A phenylalanine in the CGFS motif of mitochondrial glutaredoxin-related protein 5 offers a binder an aromatic ring to gather around. This protein is our target, and the binder is an 86-residue helical miniprotein.

Target sequence: MSGSFCRLVASLRMLGGSQPWRPFVRPLSQGGVGSSNEGDSSNSGSKEAVEQLVRAHPVVVFMKGSPDQPQCGFSNAVVQILRLHGVNDYRAYDVLQDSKLRQGIKNYSNWPTIPQVFLNGEFVGGCDILLQMHQSGDLVEELKKLGIRSALLDSENDRGKK

Starting binder: SAEDRLDVMYIVMKVAKEPDPREAMREVLAQMSKREREEFLELLIPLVEEMEREKDPEPYDKRQLKAFQELVDIVKEIMKEMERAQ

The predicted pose of the binder on its target:
């Protein structure tokens, strides 16, 4: 028994027939970023700079604010999901501190909103998708592929006593 | 709890995408007890307030906020209707 609304969440997951995009989207970075800037080497939003960031850690998040002080509810939701799974070792980049990075990550992922979550260098989605993966149990499996054991597996074993 | 807040966010995100969010919300609220509806609203209001404090929102985020603000009003209206229906 995870929460007061768990049964309603399960019902809604079954009702959502069509999704406008797949749970994860293959990067279109070569096609999507053709002419933003003149390749300034200090451009933190360049394809090369963003690729470096998303490949530097198994879990990378681009958000508004920091994990300690998220600056939007959607970014906060991502932080809370990761916390529930016991994922505390991840890279978080505050796009409010770097407007070039903010636009660059949107171009790189071809996704218009923040937050954005990358697993093993691949864009998985924003708040909506991560929340859906959390509710379906798919996030546990994706973390396992990265060698990260979700803390929810420990809670599940513990709750068997009750 | 954090789990309850995430569930509430999930529910409103799904409802907001429905062709008729008011009727979708009514169907969801009809499956709740009175206490659950009160808790749902108590969690939804701070969530929307957090979104209102967002710095430099994207155009999509502004539309999402407006939709969630309307859902707060819709929830309040439906709860009053259910009280009168006895």
């Amino acid at each position: 028994m995870s929460g007061s609304f768990c049964r309603l969440v399960a019902s809604l997951r079954m009702l959502g027939g069509s999704q406008p995009w797949r749970p994860f989207v293959r990067p279109l970075s070569q096609g999507g970023v053709g002419s933003s800037n003149e390749g300034d080497s200090s451009n933190s939003g360049s394809k090369e700079a963003v690729e470096q960031l998303v490949r530097a850690h198994p879990v990378v998040v681009f958000m508004k604010g920091s994990p300690d002080q998220p600056q939007c509810g959607f970014s906060n939701a991502v932080v809370q999901i990761l916390r529930l799974h016991g994922v505390n070792d991840y890279r978080a980049y505050d796009v409010l501190q770097d407007s070039k990075l903010r636009q660059g990550i949107k171009n790189y992922s071809n996704w218009p909103t923040i937050p954005q979550v990358f697993l093993n260098g691949e864009f998985v989605g924003g708040c909506d998708i991560l929340l859906q993966m959390h509710q379906s149990g798919d996030l546990v499996e994706e973390l396992k592929k990265l060698g990260i054991r979700s803390a929810l597996l420990d809670s599940e074993n513990d709750r068997g006593k009750k | 709890s954090a789990e309850d807040r995430l569930d509430v966010m999930y529910i409103v995100m799904k409802v907001a995408k429905e062709p008729d969010p008011r009727e979708a919300m009514r169907e969801v609220l009809a499956q709740m007890s009175k206490r659950e509806r009160e808790e749902f609203l108590e969690l939804l209001i701070p969530l929307v307030e957090e979104m209102e404090r967002e710095k430099d929102p994207e155009p999509y985020d502004k539309r999402q906020l407006k939709a969630f603000q309307e859902l707060v009003d819709i929830v309040k209206e439906i709860m009053k209707e259910m009280e009168r229906a006895q």

Every structure and outcome here comes from computation, with no affinity measured in a laboratory.

That phenylalanine is target F74. The binder's first helix runs past it and reaches target F5, V9 and L131, while an acidic binder loop faces target K64, R102 and K106. Mutations always refer to the binder, and each trial is compared with the current lead, initially the starting design.

What happens with K14Y+E58Y? The variant ranks far worse. Binder Y14 keeps the contact with target L12 and adds G16, but Y58 merely rests against target R102, where glutamate formed salt bridges with R102 and K106. Removing negative charge from this basic patch is a plausible cause, though the two mutations are not separated.

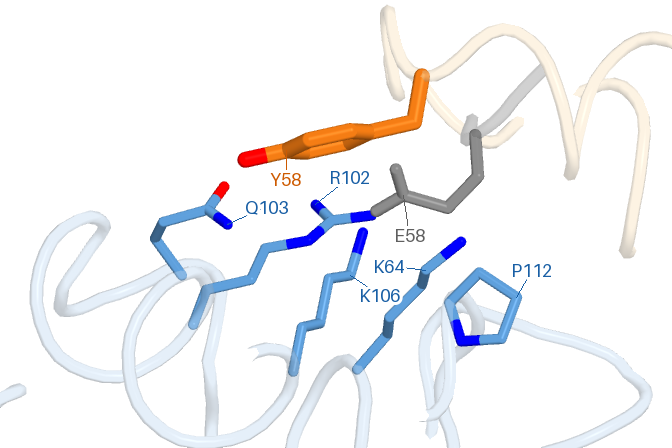
E58Y near target K64, R102 and K106, with the old side chain gray, the new one orange and target residues blue. Throughout, dashed lines are the polar contacts of just the one model drawn; only those that persist from model to model count as bonds in the text.

How does M9A+K55R fare? It comes out far behind in the prediction. Binder M9 lay against target F74, A77 and L131, whereas alanine only grazes L131. Binder R55 gains a backbone hydrogen bond to target K64, which probably cannot make up for the lost hydrophobic bulk.

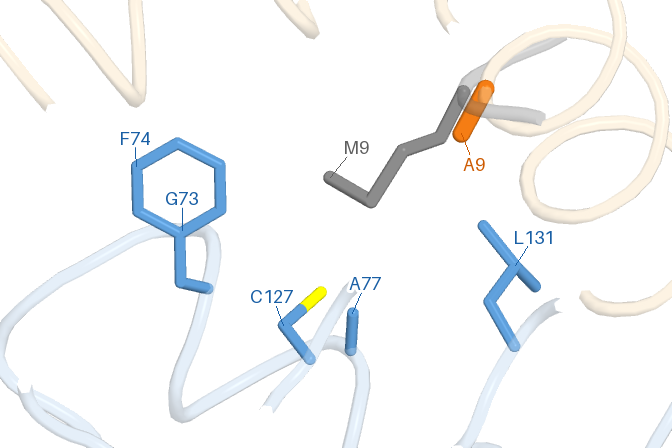
M9A beside target F74, A77 and L131.

What does M32L+E39K do? It is predicted to improve binding and becomes the current lead. Binder L32 touches target F5 and L8, as methionine did. Binder E39 hardly reached the target, but K39 lies against S4 and F5 and hydrogen-bonds to S4. These new contacts may explain the gain, although neither mutation is tested alone.

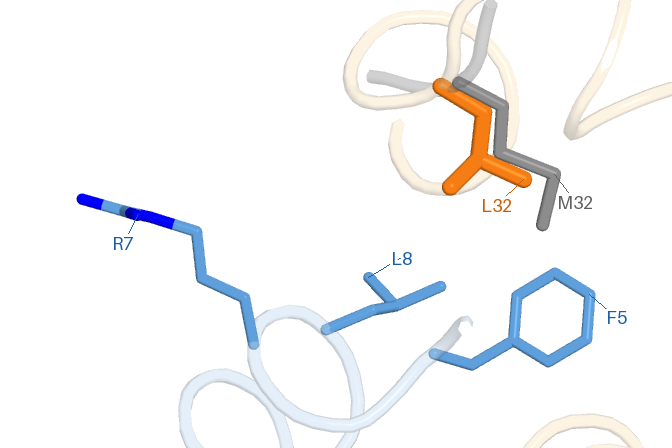
M32L with target F5, R7 and L8.

Where does V8F+F40Y land? It ranks worse. Binder V8 sat against target F5, yet the larger phenylalanine finds no stable contact, while Y40 keeps its hold on F5. Binder D4 and K39 also lose hydrogen bonds to target S4, suggesting that extra bulk unsettles the fit here.

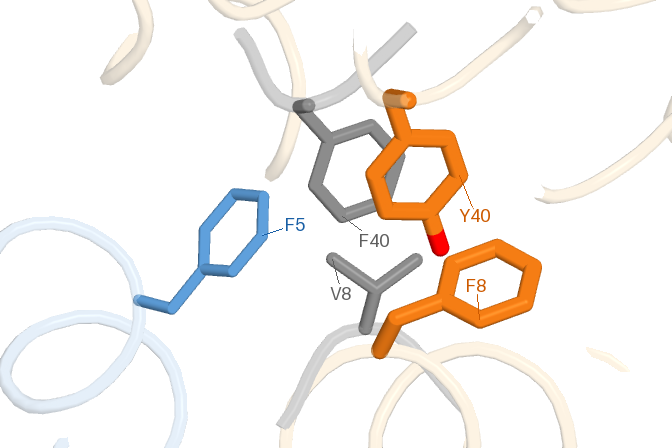
V8F+F40Y around target F5.

What comes of E50Q+E58Y? The pair is predicted to impair binding severely. Binder Q50 stays against target G73 but loses the hydrogen bond to N76. Binder Y58 moves to target P112 and T113, giving up the current lead's salt bridges with K64, R102 and K106, and binder D56 loses backbone hydrogen bonds. E58Y is common to this trial and the first, which strengthens the case for an acid there.

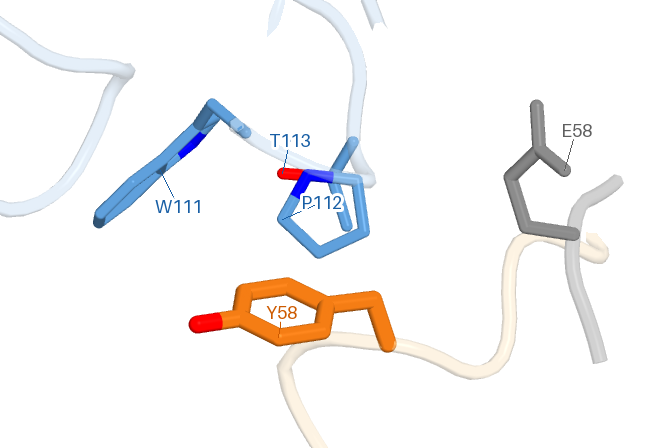
E58Y near target W111, P112 and T113, with the old binder laid onto the new pose.

How does Y10F+L43M compare? It ranks about level, so the current lead stays. Binder F10 covers target V9, L131, Q132 and Q135 just as tyrosine did, suggesting that the hydroxyl is dispensable. Binder position 43 only brushes target F5 with either side chain.

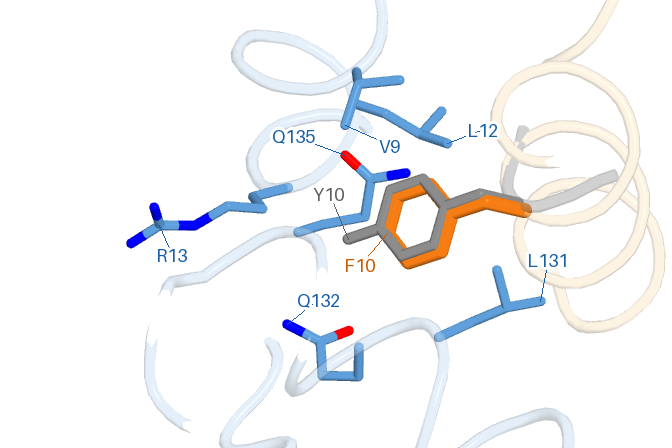
Y10F among target V9, L131, Q132 and Q135.

What follows from E50P+E58I? The design ranks far worse, and its position on the target is too uncertain to read contacts from. Proline may distort the binder's third helix, and isoleucine cannot form the salt bridges that binder E58 made. Either could contribute.

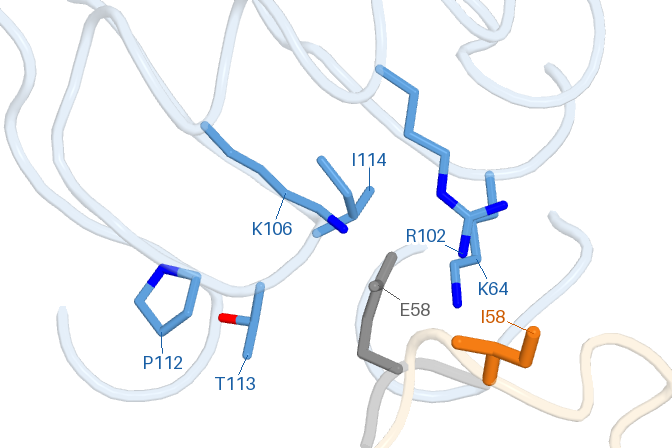
E58I near target K64, R102 and K106, with the variant laid onto the earlier design's pose.

What is the effect of D7A+E50L? The variant falls behind in the prediction. Binder A7 still touches target F5 but loses V9 and the hydrogen bond to Q135. Binder L50 lies along target C72, G73 and N76, with no way for its side chain to hydrogen-bond. Both mutations remove polar interactions, a likely cost that cannot be divided between them.

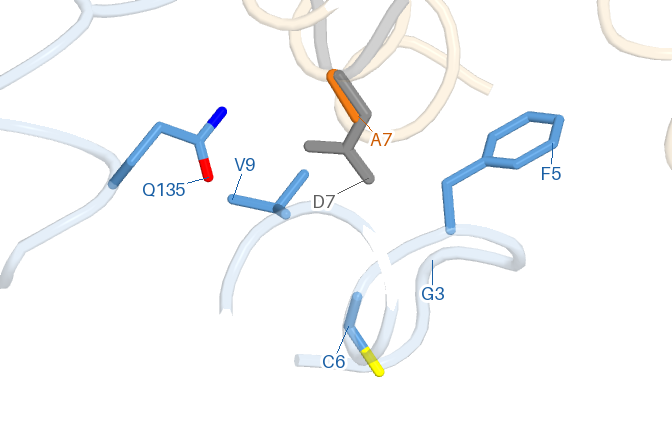
D7A with target F5, V9 and Q135.

How does L6P+E50L turn out? It comes out far behind, with no reliable placement in the prediction. Binder L6 had nestled among target A77, Q80, I81 and L131, and proline would both shrink that contact and strain the first helix. Since the previous trial kept a defined pose with E50L, proline is the stronger suspect.

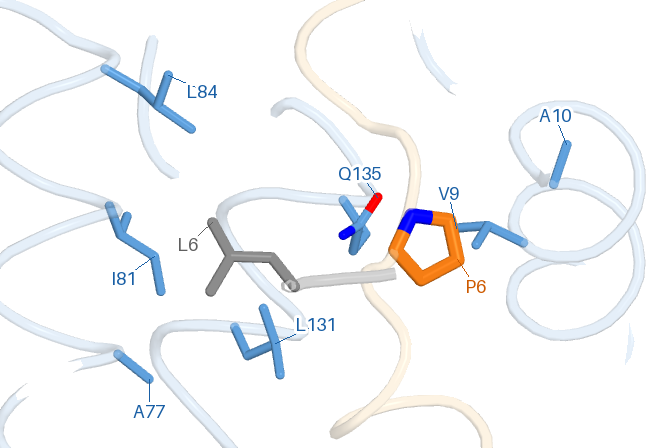
L6P near target A77, I81 and L131, with the variant laid onto the earlier design's pose.

What about E50Q+E54S? The ranking is essentially unchanged, and neither mutation is kept. Binder Q50 retains target G73 and, this time, the hydrogen bond to N76. Binder S54 still touches target C72 but gives up the salt bridge to K64. Neither charge seems essential, which further implicates E58Y in the earlier E50Q+E58Y result.

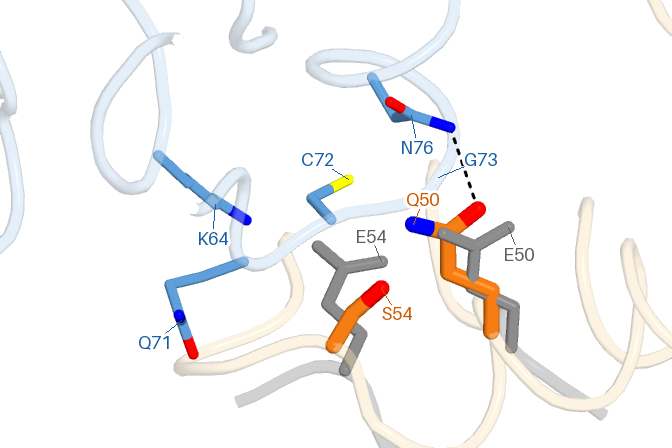
E50Q+E54S beside target K64, C72, G73 and N76.

What does L6F+F40L bring? It is predicted to impair binding. Binder F6 keeps target Q80, I81 and L131 but loses A77, while the smaller L40 still meets target F5. A rigid ring may fit position 6 less well than leucine, though reduced bulk at position 40 could also matter.

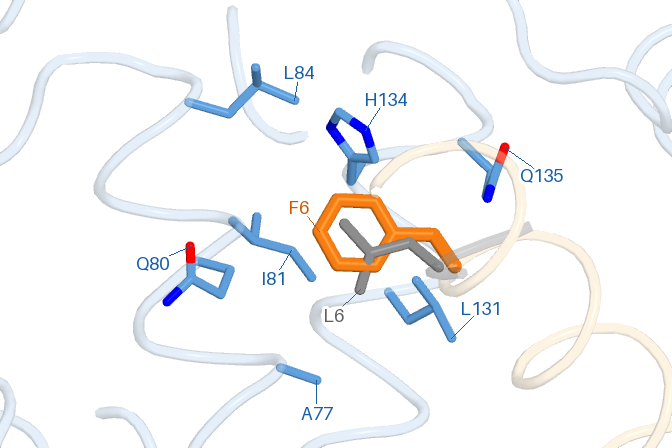
L6F among target A77, Q80, I81 and L131.

Where does A2L+Y10E rank? It ranks far worse. Binder L2 reaches target Q80 and L84, where alanine scarcely made contact. Binder E10 gains a salt bridge with target R13 and keeps V9 and L131, but loses Q132 and Q135. Together with the level result for Y10F+L43M, this suggests that the broad aromatic face is what counts.

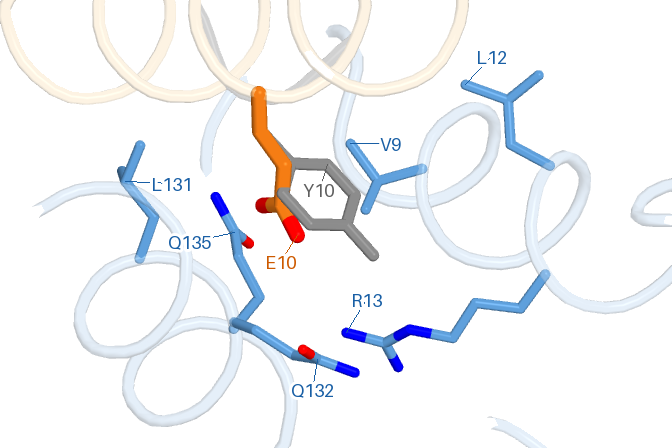
Y10E with target V9, R13, L131, Q132 and Q135.

What happens under D4R+K17E? The prediction hardly moves, and the current lead stands. Binder D4 hydrogen-bonded to target S4 and touched F5, and binder K17 formed a salt bridge with target D128. Neither replacement holds a consistent contact. The contacts do not explain why these losses cost so little.

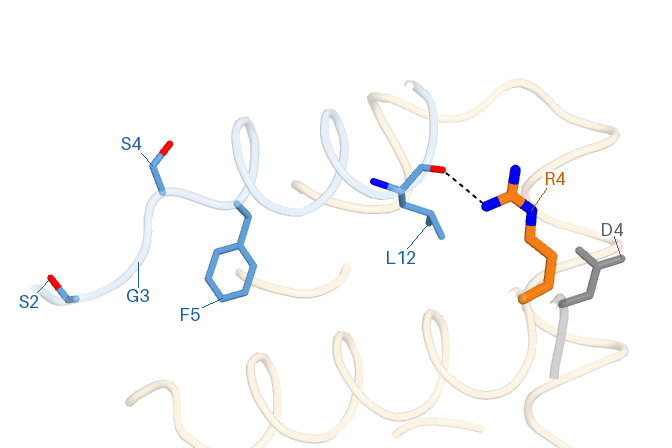
D4R near target G3, S4 and F5.

How does M9L+E54V do? It ranks worse. Binder L9 keeps target L131 but no longer reaches F74 or A77. Binder V54 touches target K64 and C72 without a salt bridge. Since E50Q+E54S tolerated losing that bridge, the shorter reach at position 9 or a branched side chain in the loop seems a likelier cause.

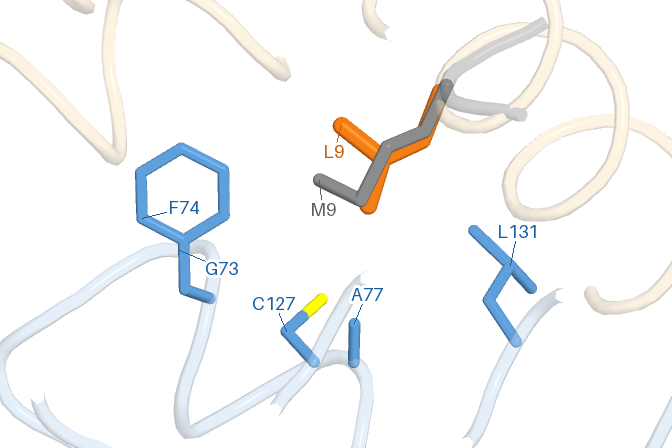
M9L, from M9L+E54V, near target F74, A77 and L131.

And M9L+Q64M? This pair comes out ahead in the prediction and becomes the current lead. Binder L9 again contacts only target L131, while M64 takes over glutamine's contact with target F74. Methionine plausibly gives that ring a better, nonpolar partner. With M9L shared, the contrast with the previous trial points to Q64M helping, E54V hurting, or both.

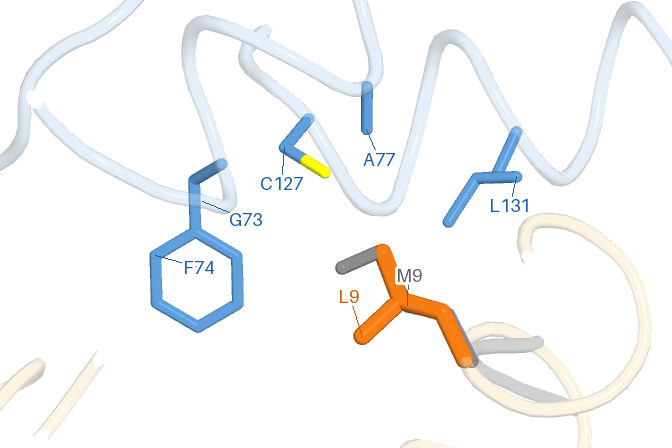
M9L, from M9L+Q64M, near target F74, A77 and L131.

What results from D7E+E54G? Binding is predicted to improve, and both mutations join the current lead. The longer binder E7 trades a hydrogen bond to target Q135 for bonds to the backbone of target G3, S4 and F5, where backbone NH groups would suit a carboxylate. Binder G54 loses the salt bridge to target K64, but neighbouring K55 now makes a backbone-to-backbone hydrogen bond with target Q71, perhaps because glycine frees the loop. Either mutation may be responsible.

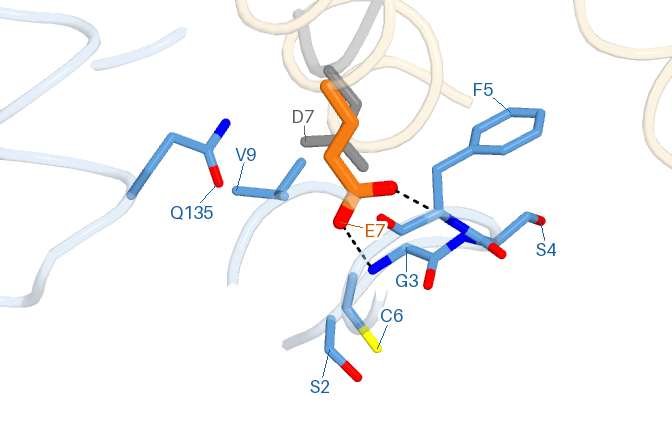
D7E beside target G3, S4, F5 and Q135.

What does K14S+P57Y change? It ranks about the same and is not carried forward. Binder position 14 only skims target L12 before and after. Binder Y57 gains contacts with target C72 and F74 that proline lacked, but binder D61 loses its salt bridge with target K64, so gains and losses may cancel.

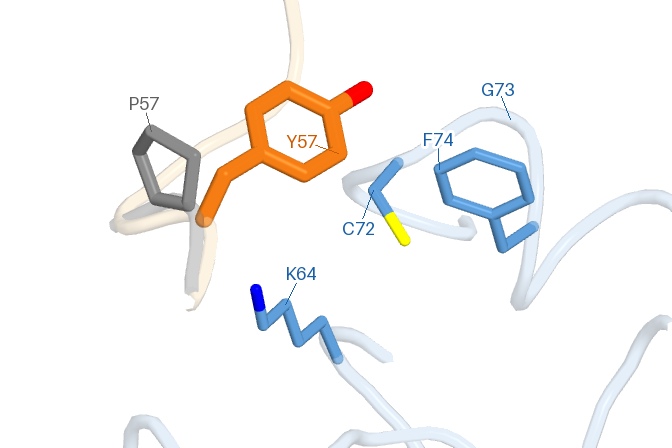
P57Y near target K64, C72 and F74.

The best design overall carries D7E+M9L+M32L+E39K+E54G+Q64M. It ranks far better than the start, and its interface is predicted with confidence.

Final binder: SAEDRLEVLYIVMKVAKEPDPREAMREVLAQLSKREREKFLELLIPLVEEMERGKDPEPYDKRMLKAFQELVDIVKEIMKEMERAQ

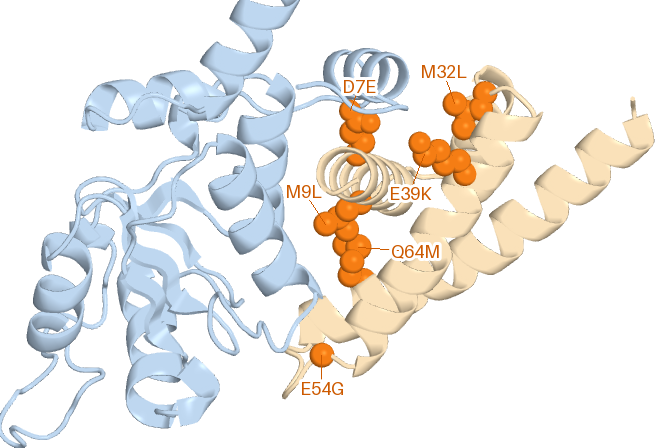
The whole final complex, with the target pale blue, the binder pale orange and side chains that differ from the start as orange spheres.

The predictions favor a hydrophobic centre with well-placed polar groups around it, though paired mutations make each single assignment an inference. On the binder's first helix, they favor leucine at 6, leucine or methionine at 9 and an aromatic ring at 10, all against target L131. Target F74 is best served by nonpolar neighbours such as binder M51, M64 and F68, and target F5 by binder V8, L32 and F40.

Among polar contacts, the predictions favor keeping binder E58, alongside D56, against the basic patch of target K64, R102 and K106. They also favor glutamate at binder position 7 for the target's N-terminal backbone, lysine at 39 for target S4, a hydrogen-bonding side chain at 50 for target N76, and glycine at 54. The changes to avoid are uncharged replacements at 58, proline within the contacting helices, alanine at 7 or 9, an acid at 10, and probably bulky rings at 6 or 8.